# A minibinder against an HNH nuclease domain

A methionine near the end of a helix offered both its side chain and its backbone to a binder at this site. It belonged to the target, an HNH nuclease domain-containing protein from Pseudomonadaceae, here paired with a 72-residue minibinder. Nothing below was measured; all structures and effects were predicted.

Target sequence: MPHIDHETLLKLAHYDPGSGVFTRLSSGREMGRPDRKGYLLSTLRGSSFRLHRLAWYYMKGVWPADEIDHINGRPGDNRWSNLRECSHQENNHNQPLRRNNTSGVKGVYRNKNGKWHVQVCLNYKIHHGGFFDDLSEAERSAKELRARLHGEFANHG

Starting binder: MSEVERLFRELYQEMGMAERAARALYEEVRDDSLAVARREYESVMRAGPPSYRRDPERLRRLYEEFERAAGR

Co-folded model of the target and the binder:
Amino acid sequence: MPHIDHETLLKLAHYDPGSGVFTRLSSGREMGRPDRKGYLLSTLRGSSFRLHRLAWYYMKGVWPADEIDHINGRPGDNRWSNLRECSHQENNHNQPLRRNNTSGVKGVYRNKNGKWHVQVCLNYKIHHGGFFDDLSEAERSAKELRARLHGEFANHG
Amino acid sequence: MSEVERLFRELYQEMGMAERAARALYEEVRDDSLAVARREYESVMRAGPPSYRRDPERLRRLYEEFERAAGR
């Protein structure tokens, strides 16, 4: 992975956590060009960076240990509130009934609109299972998604 | 450490920045700290308190305290 010192990053670019926008300080221009999947890329000091990972680094002072994914599924929306780290350990165990979130169901999270969002993180990738008004429906969807994904990735998990 | 620096760092930590990152940011922007913090606070608040995962009332109190200290 290309590297840049955190202090050097702060001298070259500004990240606004509210808008998700990086600004190149030498020009005042917005950084980022979308790839074919919509992830924003930019160059600093001759190296290319994925801006959602760069935002995490900017805010934390250390690079993410795992994948960073977009909560709303839009890869160009790098607002800090829309980024989350996906842990390998959190998703590699065959323990579907563990409780480690506020919903009481693994992979079911309440969004800002009060809906239940189904997300399962497996092998450093977040898999989206949809939005539901009803927690019970979200729970069933999350269990089904986890079961399907474990079948696909349970070969040596 | 000055009151302005302390409040700036607390403000940015409340916005989700790690302590070491907030310190480094203050040292980079220090003379412009009020203008930088105002722009970013307003942007975070416009993005919507429901999407902000920490304590928005604490964020507002920290910003107001910072603004008063930095505006003297």
């Amino acid at each position: 992975m290309p590297h840049i010192d955190h202090e050097t990053l702060l001298k070259l670019a500004h990240y606004d956590p509210g808008s998700g926008v990086f600004t190149r300080l030498s020009s005042g221009r917005e950084m980022g060009r979308p790839d074919r999947k919509g992830y924003l890329l930019s160059t600093l000091r001759g190296s290319s960076f994925r801006l959602h990972r760069l935002a995490w680094y900017y805010m934390k002072g250390v690079w993410p240990a795992d994948e960073i994914d977009h909560i709303n599924g839009r890869p160009g929306d790098n607002r800090w509130s829309n980024l989350r780290e996906c842990s390998h350990q959190e998703n590699n165990h065959n323990q579907p009934l563990r409780r480690n979130n506020t919903s009481g169901v693994k992979g079911v999270y309440r969004n800002k609109n009060g809906k239940w969002h189904v997300q399962v993180c497996l092998n450093y990738k977040i898999h989206h299972g949809g939005f539901f008004d009803d927690l019970s429906e979200a729970e069933r969807s999350a269990k089904e998604l986890r079961a399907r994904l474990h079948g696909e990735f349970a070969n040596h998990g | 450490m000055s009151e302005v620096e302390r409040l700036f760092r607390e403000l940015y930590q409340e916005m989700g920045m790690a302590e070491r990152a907030a310190r480094a940011l203050y040292e980079e922007v220090r003379d412009d700290s009020l203008a930088v913090a105002r722009r970013e606070y307003e942007s975070v608040m416009r993005a919507g308190p429901p999407s902000y995962r920490r304590d928005p009332e604490r964020l507002r109190r920290l910003y107001e305290e910072f603004e008063r200290a930095a505006g003297r």

Each mutant was made from, and compared with, the best design so far, called the baseline.

## The binder's loops and second helix

The first mutant carried Arg53→Gly, at a binder loop position with no lasting target contact. Here the change greatly raised predicted binding, and it entered the baseline. Glycine made no lasting contact either, so the contacts did not explain the gain.

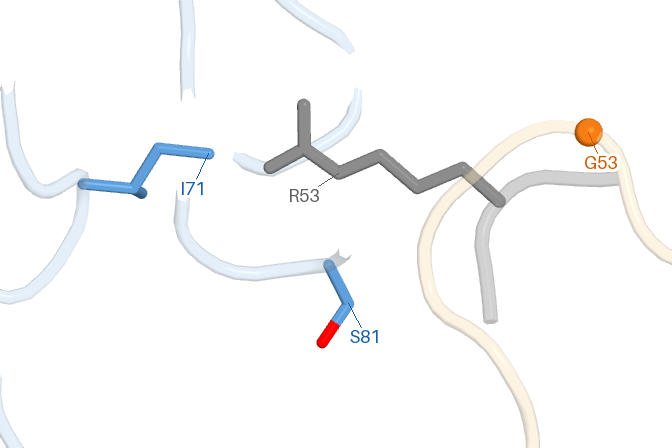
Arg53→Gly, with the old side chain in gray, the new residue in orange, and target Ile71 and Ser81 in blue. Throughout, dashed lines are the polar contacts of just the one model drawn; the discussion ignores those that don't recur across predictions.

The next mutant combined Met17→Phe in a loop with Ala21→Ser and Glu28→Val in helix 2. Met17 had rested on target Tyr58 and Met59, Ala21 had grazed target His6 and residues 58–61, and Glu28 had lain against target Leu10 and Lys11. The trio was predicted to make the binder more potent, and all three were kept. Phe17 and Val28 retained the old partners, while Ser21 hydrogen-bonded to the target backbone at Tyr58, Met59 and Gly61. Binder Arg20 also gained contact with target Lys60. This mutant alone could not apportion the credit.

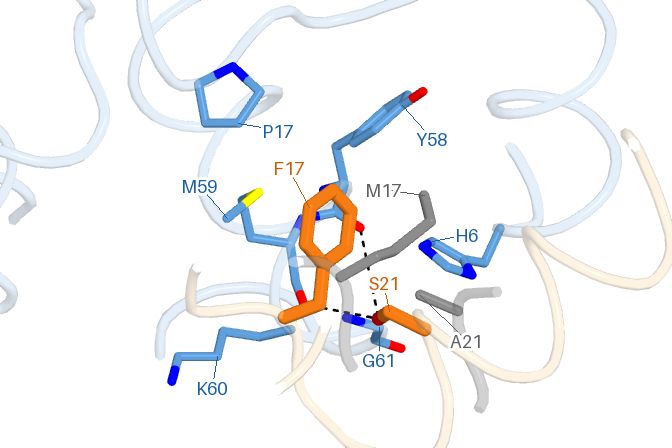
Ala21→Ser and Met17→Phe, with target His6, Pro17 and Tyr58 through Gly61.

## Around the target's Met59

Ala18→Tyr altered a binder loop residue that touched target Lys60 and shared a backbone-to-backbone hydrogen bond with Met59. What it did to predicted binding was reduce it sharply. No reliable pose emerged, perhaps because backbones this close left no room for a ring.

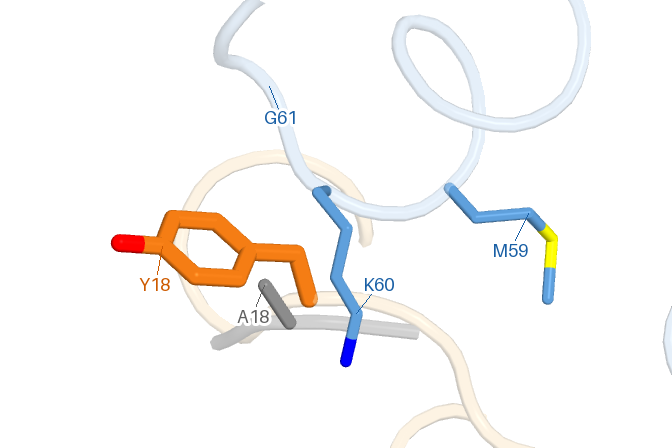
Ala18→Tyr laid onto the earlier pose, with target Met59, Lys60 and Gly61.

Arg20→Trp, Ser21→His and Glu40→Tyr came together. Arg20 had leaned on target Lys60 and Gly61, beside Ser21's backbone bonds. Glu40, in helix 3, had hydrogen-bonded to target His14 and touched Asp16 and Pro17. Here the changes greatly lowered modelled binding. The binder could not be placed with confidence; crowding was plausible, but no single change could be blamed.

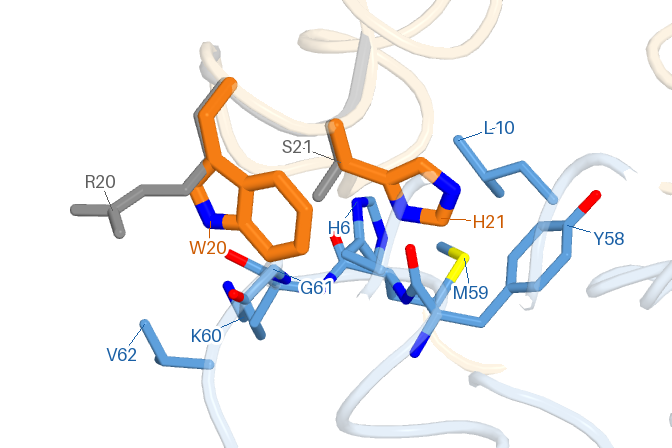
Ser21→His and Arg20→Trp laid onto the earlier pose, with target His6, Leu10 and Tyr58 through Val62.

Phe17→Met restored the original residue where the ring met target Tyr58 and Met59. The binder was predicted to be about equally potent, and Phe17 stayed. Methionine covered the same pair, suggesting that the ring had contributed little to the earlier triple change.

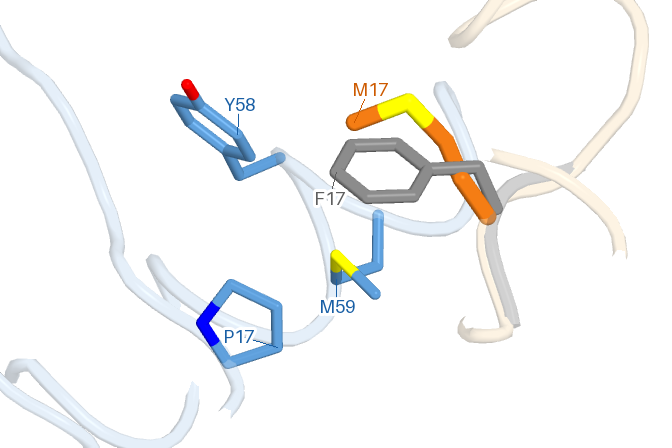
Phe17→Met, with target Pro17, Tyr58 and Met59.

Phe17→Tyr added a hydroxyl to that same ring. Its effect on computed binding was essentially nothing, and it was not kept. Tyrosine held both partners and also reached target Pro17, so the patch seemed to accept several large, mostly hydrophobic side chains.

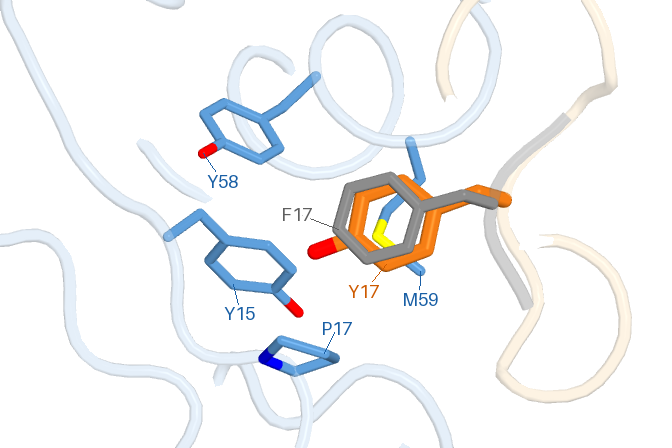
Phe17→Tyr, with target Tyr15, Pro17, Tyr58 and Met59.

## The polar contacts of helices 2 and 3

Ser43→Arg replaced a helix 3 serine that hydrogen-bonded to target Asp16. Here the change lowered predicted binding steeply, leaving no dependable pose. Although arginine can pair with aspartate, it was probably too long for a gap that serine spanned.

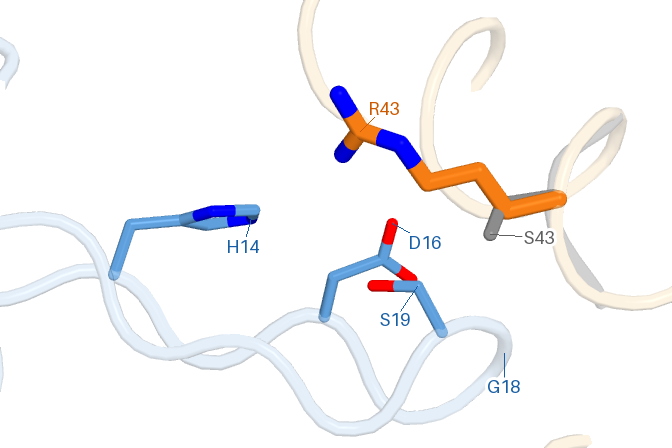
Ser43→Arg laid onto the earlier pose, with target His14, Asp16, Gly18 and Ser19.

Ser21→Ala removed the hydroxyl from the residue bonded to the backbone of target Tyr58, Met59 and Gly61. The modelled binder became far less potent and had no trustworthy pose. Helix ends expose backbone groups that lack partners, and serine likely satisfied them. This supported a role for Ser21 in the earlier gain, although the starting design had docked with alanine here.

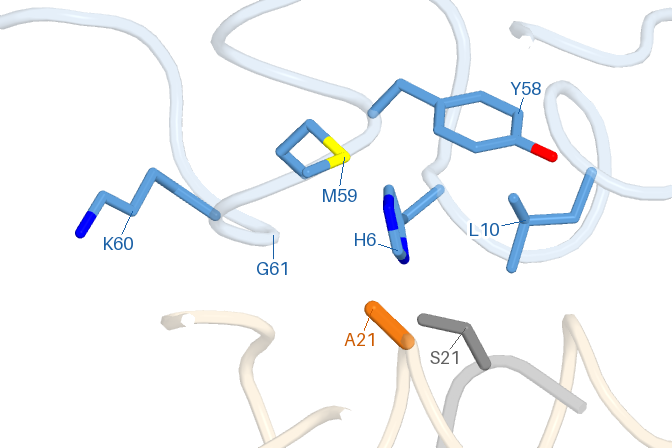
Ser21→Ala, with target His6, Leu10 and Tyr58 through Gly61.

Another mutant joined Glu40→Trp, Ser43→Leu and Tyr52→Asp. Glu40 and Ser43 had bonded to target His14 and Asp16 respectively, while the binder's loop residue Tyr52 had no regular partner. What the set did to predicted binding was cut it severely. No convincing complex formed, possibly because two polar contacts gave way to hydrophobic bulk, though the three effects could not be separated.

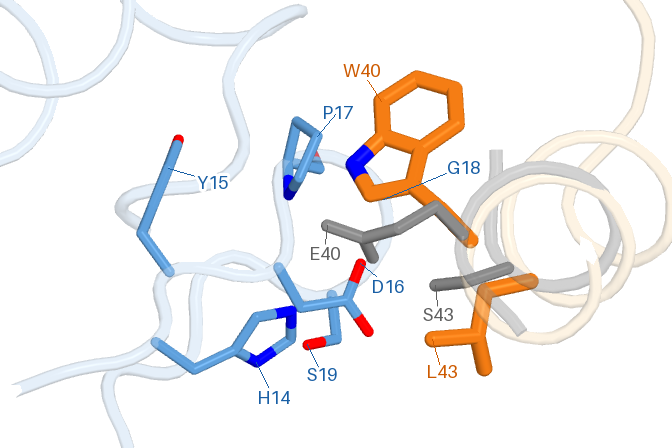
Glu40→Trp and Ser43→Leu laid onto the earlier pose, with target His14 through Ser19.

Glu40→Asp shortened the acid that bonded to target His14 and pressed against Pro17 and the like-charged Asp16. Here the change raised predicted binding, and it joined the baseline. Asp40 kept the hydrogen bond and remained near Asp16, but no longer pressed on it or on Pro17. The pose shifted: binder Arg39 met target His14, and Ser21 traded its backbone partner Tyr58 for Lys60. The shorter side chain may have let the binder settle more comfortably.

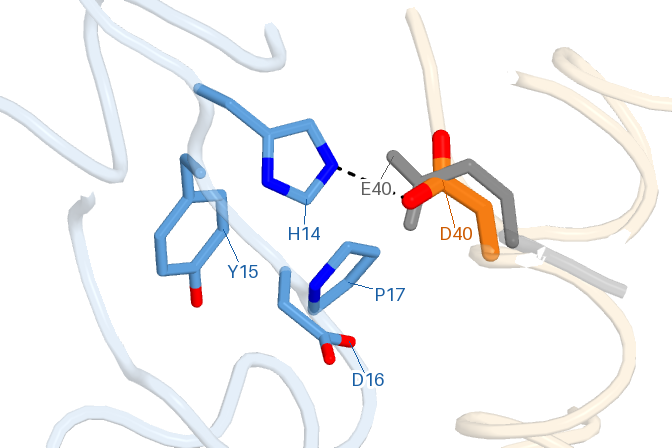
Glu40→Asp, with target His14, Tyr15, Asp16 and Pro17.

Asp40→Tyr then put a neutral ring in place of the acid beside target His14 and Asp16. It rendered the binder far less potent in the prediction. Yet tyrosine hydrogen-bonded to target His14, Tyr58 and the Tyr15 backbone, and lay against His14, Tyr15 and Pro17. These richer contacts did not explain the loss; the position may simply have suited a short acid.

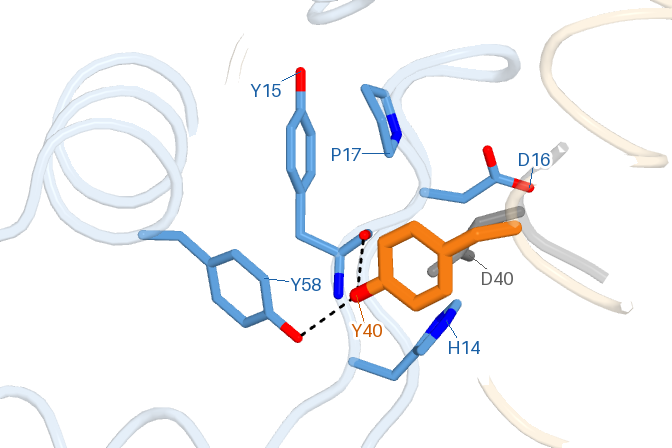
Asp40→Tyr, with target His14 through Pro17 and Tyr58.

## The hydrophobic patches and nearby loops

Phe17→Val, Ala24→Phe and Ser43→Asn were tried together. Phe17 had covered target Tyr58 and Met59, Ala24 in helix 2 had brushed target His6 and Leu10, and Ser43 had bonded to target Asp16. Here the changes greatly lowered computed binding. In a shifted pose, Phe24 reached Leu10, but Val17 lost Tyr58, Asn43 merely skimmed target Gly18, and binder Arg20 left target Lys60 and Gly61. Any of these differences could have mattered.

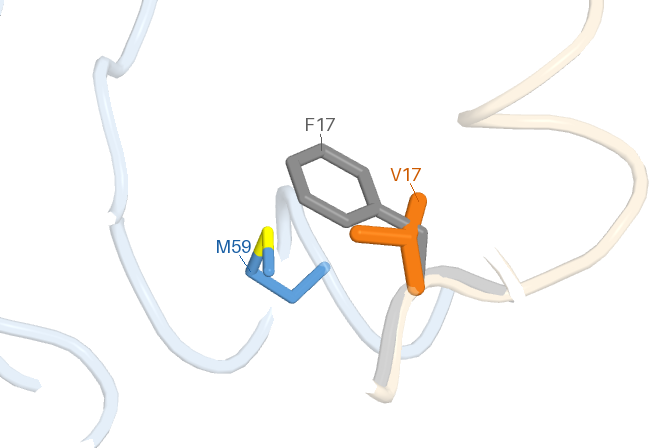
Phe17→Val, with the old binder laid onto the new pose and target Met59 drawn.

Arg54→Glu reversed a charge in a binder loop, at a position without persistent target contact. The binder was expected to be about as potent as the baseline, and Arg54 stayed. The pose moved, but glutamate found no steady partner either, which probably made the charge unimportant.

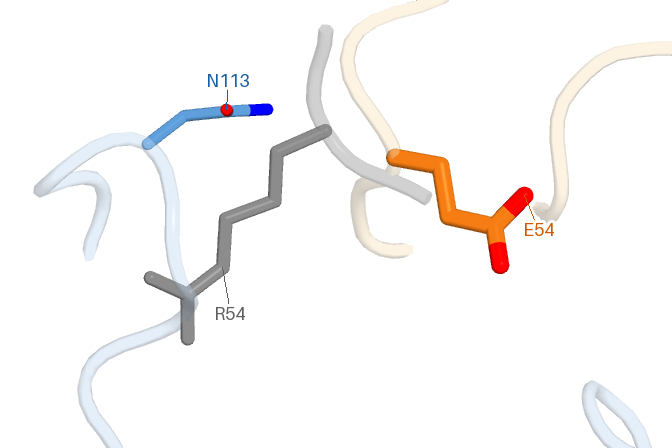
Arg54→Glu, with the old binder laid onto the new pose and target Asn113 drawn.

Gly16→Met added a side chain where the binder loop lightly touched target Met59, Lys60 and Trp80. What it did to predicted binding was reduce it greatly. The pose became uncertain; the loop may have needed glycine's small size or its unusual backbone freedom.

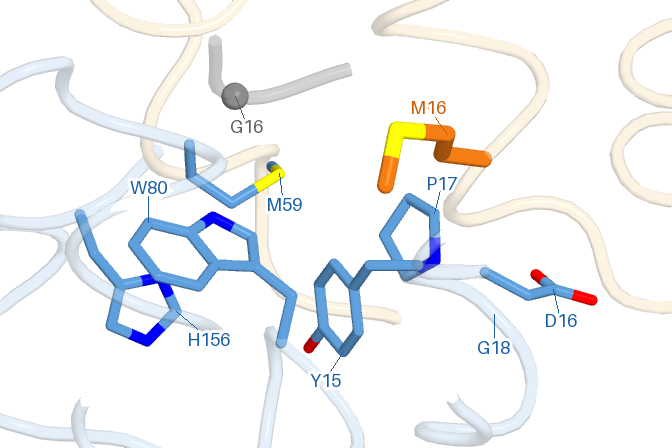
Gly16→Met laid onto the earlier pose, with target residues including Pro17, Met59 and Trp80.

Val28→Leu lengthened the side chain resting on target Leu10 and Lys11. Here the change kept modelled binding steady, and Val28 stayed. Leucine held the same partners, although binder Leu25 lost target Leu10 and Ser21 lost its bond to target Lys60. Either aliphatic residue appeared adequate.

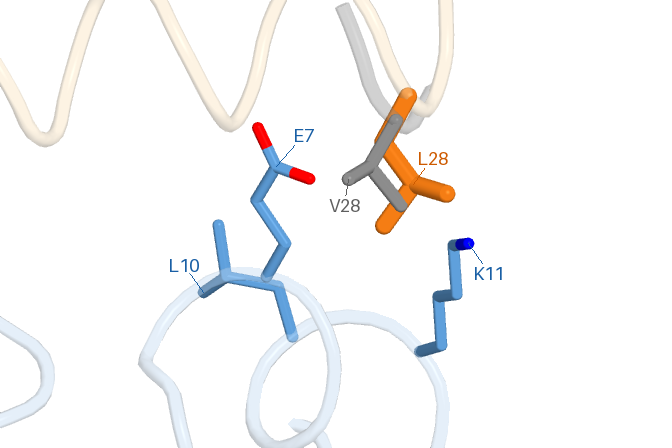
Val28→Leu, with target Glu7, Leu10 and Lys11.

Phe17→Met, facing target Tyr58 and Met59, was tried again with Asp40 now in the binder. It left the binder about equally potent in the prediction and was not kept. Methionine again covered both residues, and the loss of binder Arg20's contact with target Lys60 seemed to cost little.

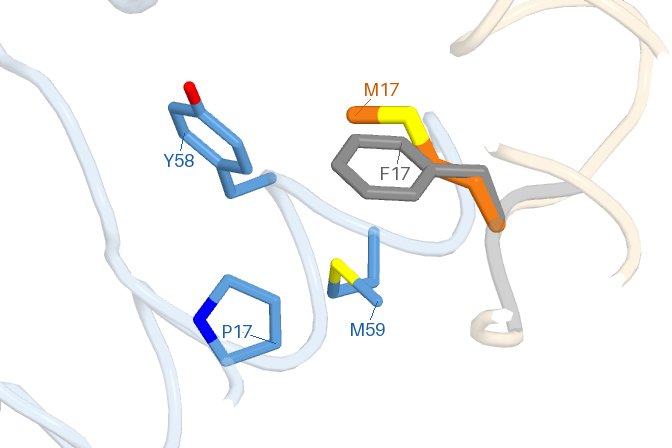
Phe17→Met, shown with target Pro17, Tyr58 and Met59.

## The whole interface

The best design carried Met17→Phe, Ala21→Ser, Glu28→Val, Glu40→Asp and Arg53→Gly. It was predicted to bind far better than the start, with a confidently modelled interface.

Final binder: MSEVERLFRELYQEMGFAERSARALYEVVRDDSLAVARRDYESVMRAGPPSYGRDPERLRRLYEEFERAAGR

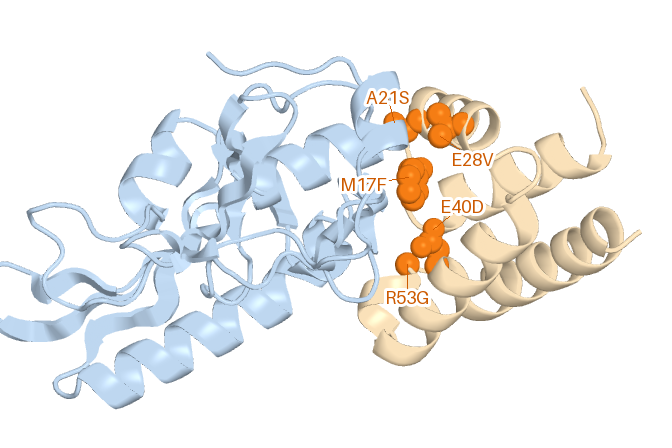
The final complex, with the target in pale blue, the binder in pale orange, and side chains that differ from the start as orange spheres.

Around target Met59, the predictions favored small binder residues: glycine at 16, alanine at 18 for a close backbone approach, and serine at 21 to hydrogen-bond to the helix end, with Arg20 alongside. Binder position 17 accepted Phe, Met or Tyr against target Tyr58 and Met59. Position 28 accepted Val or Leu against target Leu10 and Lys11, with binder Leu25 nearby.

Along target His14 to Gly18, the predictions favored short polar side chains, aspartate at binder position 40 and serine at 43, flanked by Arg39 and Ala47. They also favored glycine at 53, for reasons the contacts did not reveal. They argued against removing the Ser21 hydroxyl and against bulky residues at binder positions 16, 18, 40 and 43, even where the bulk added contacts.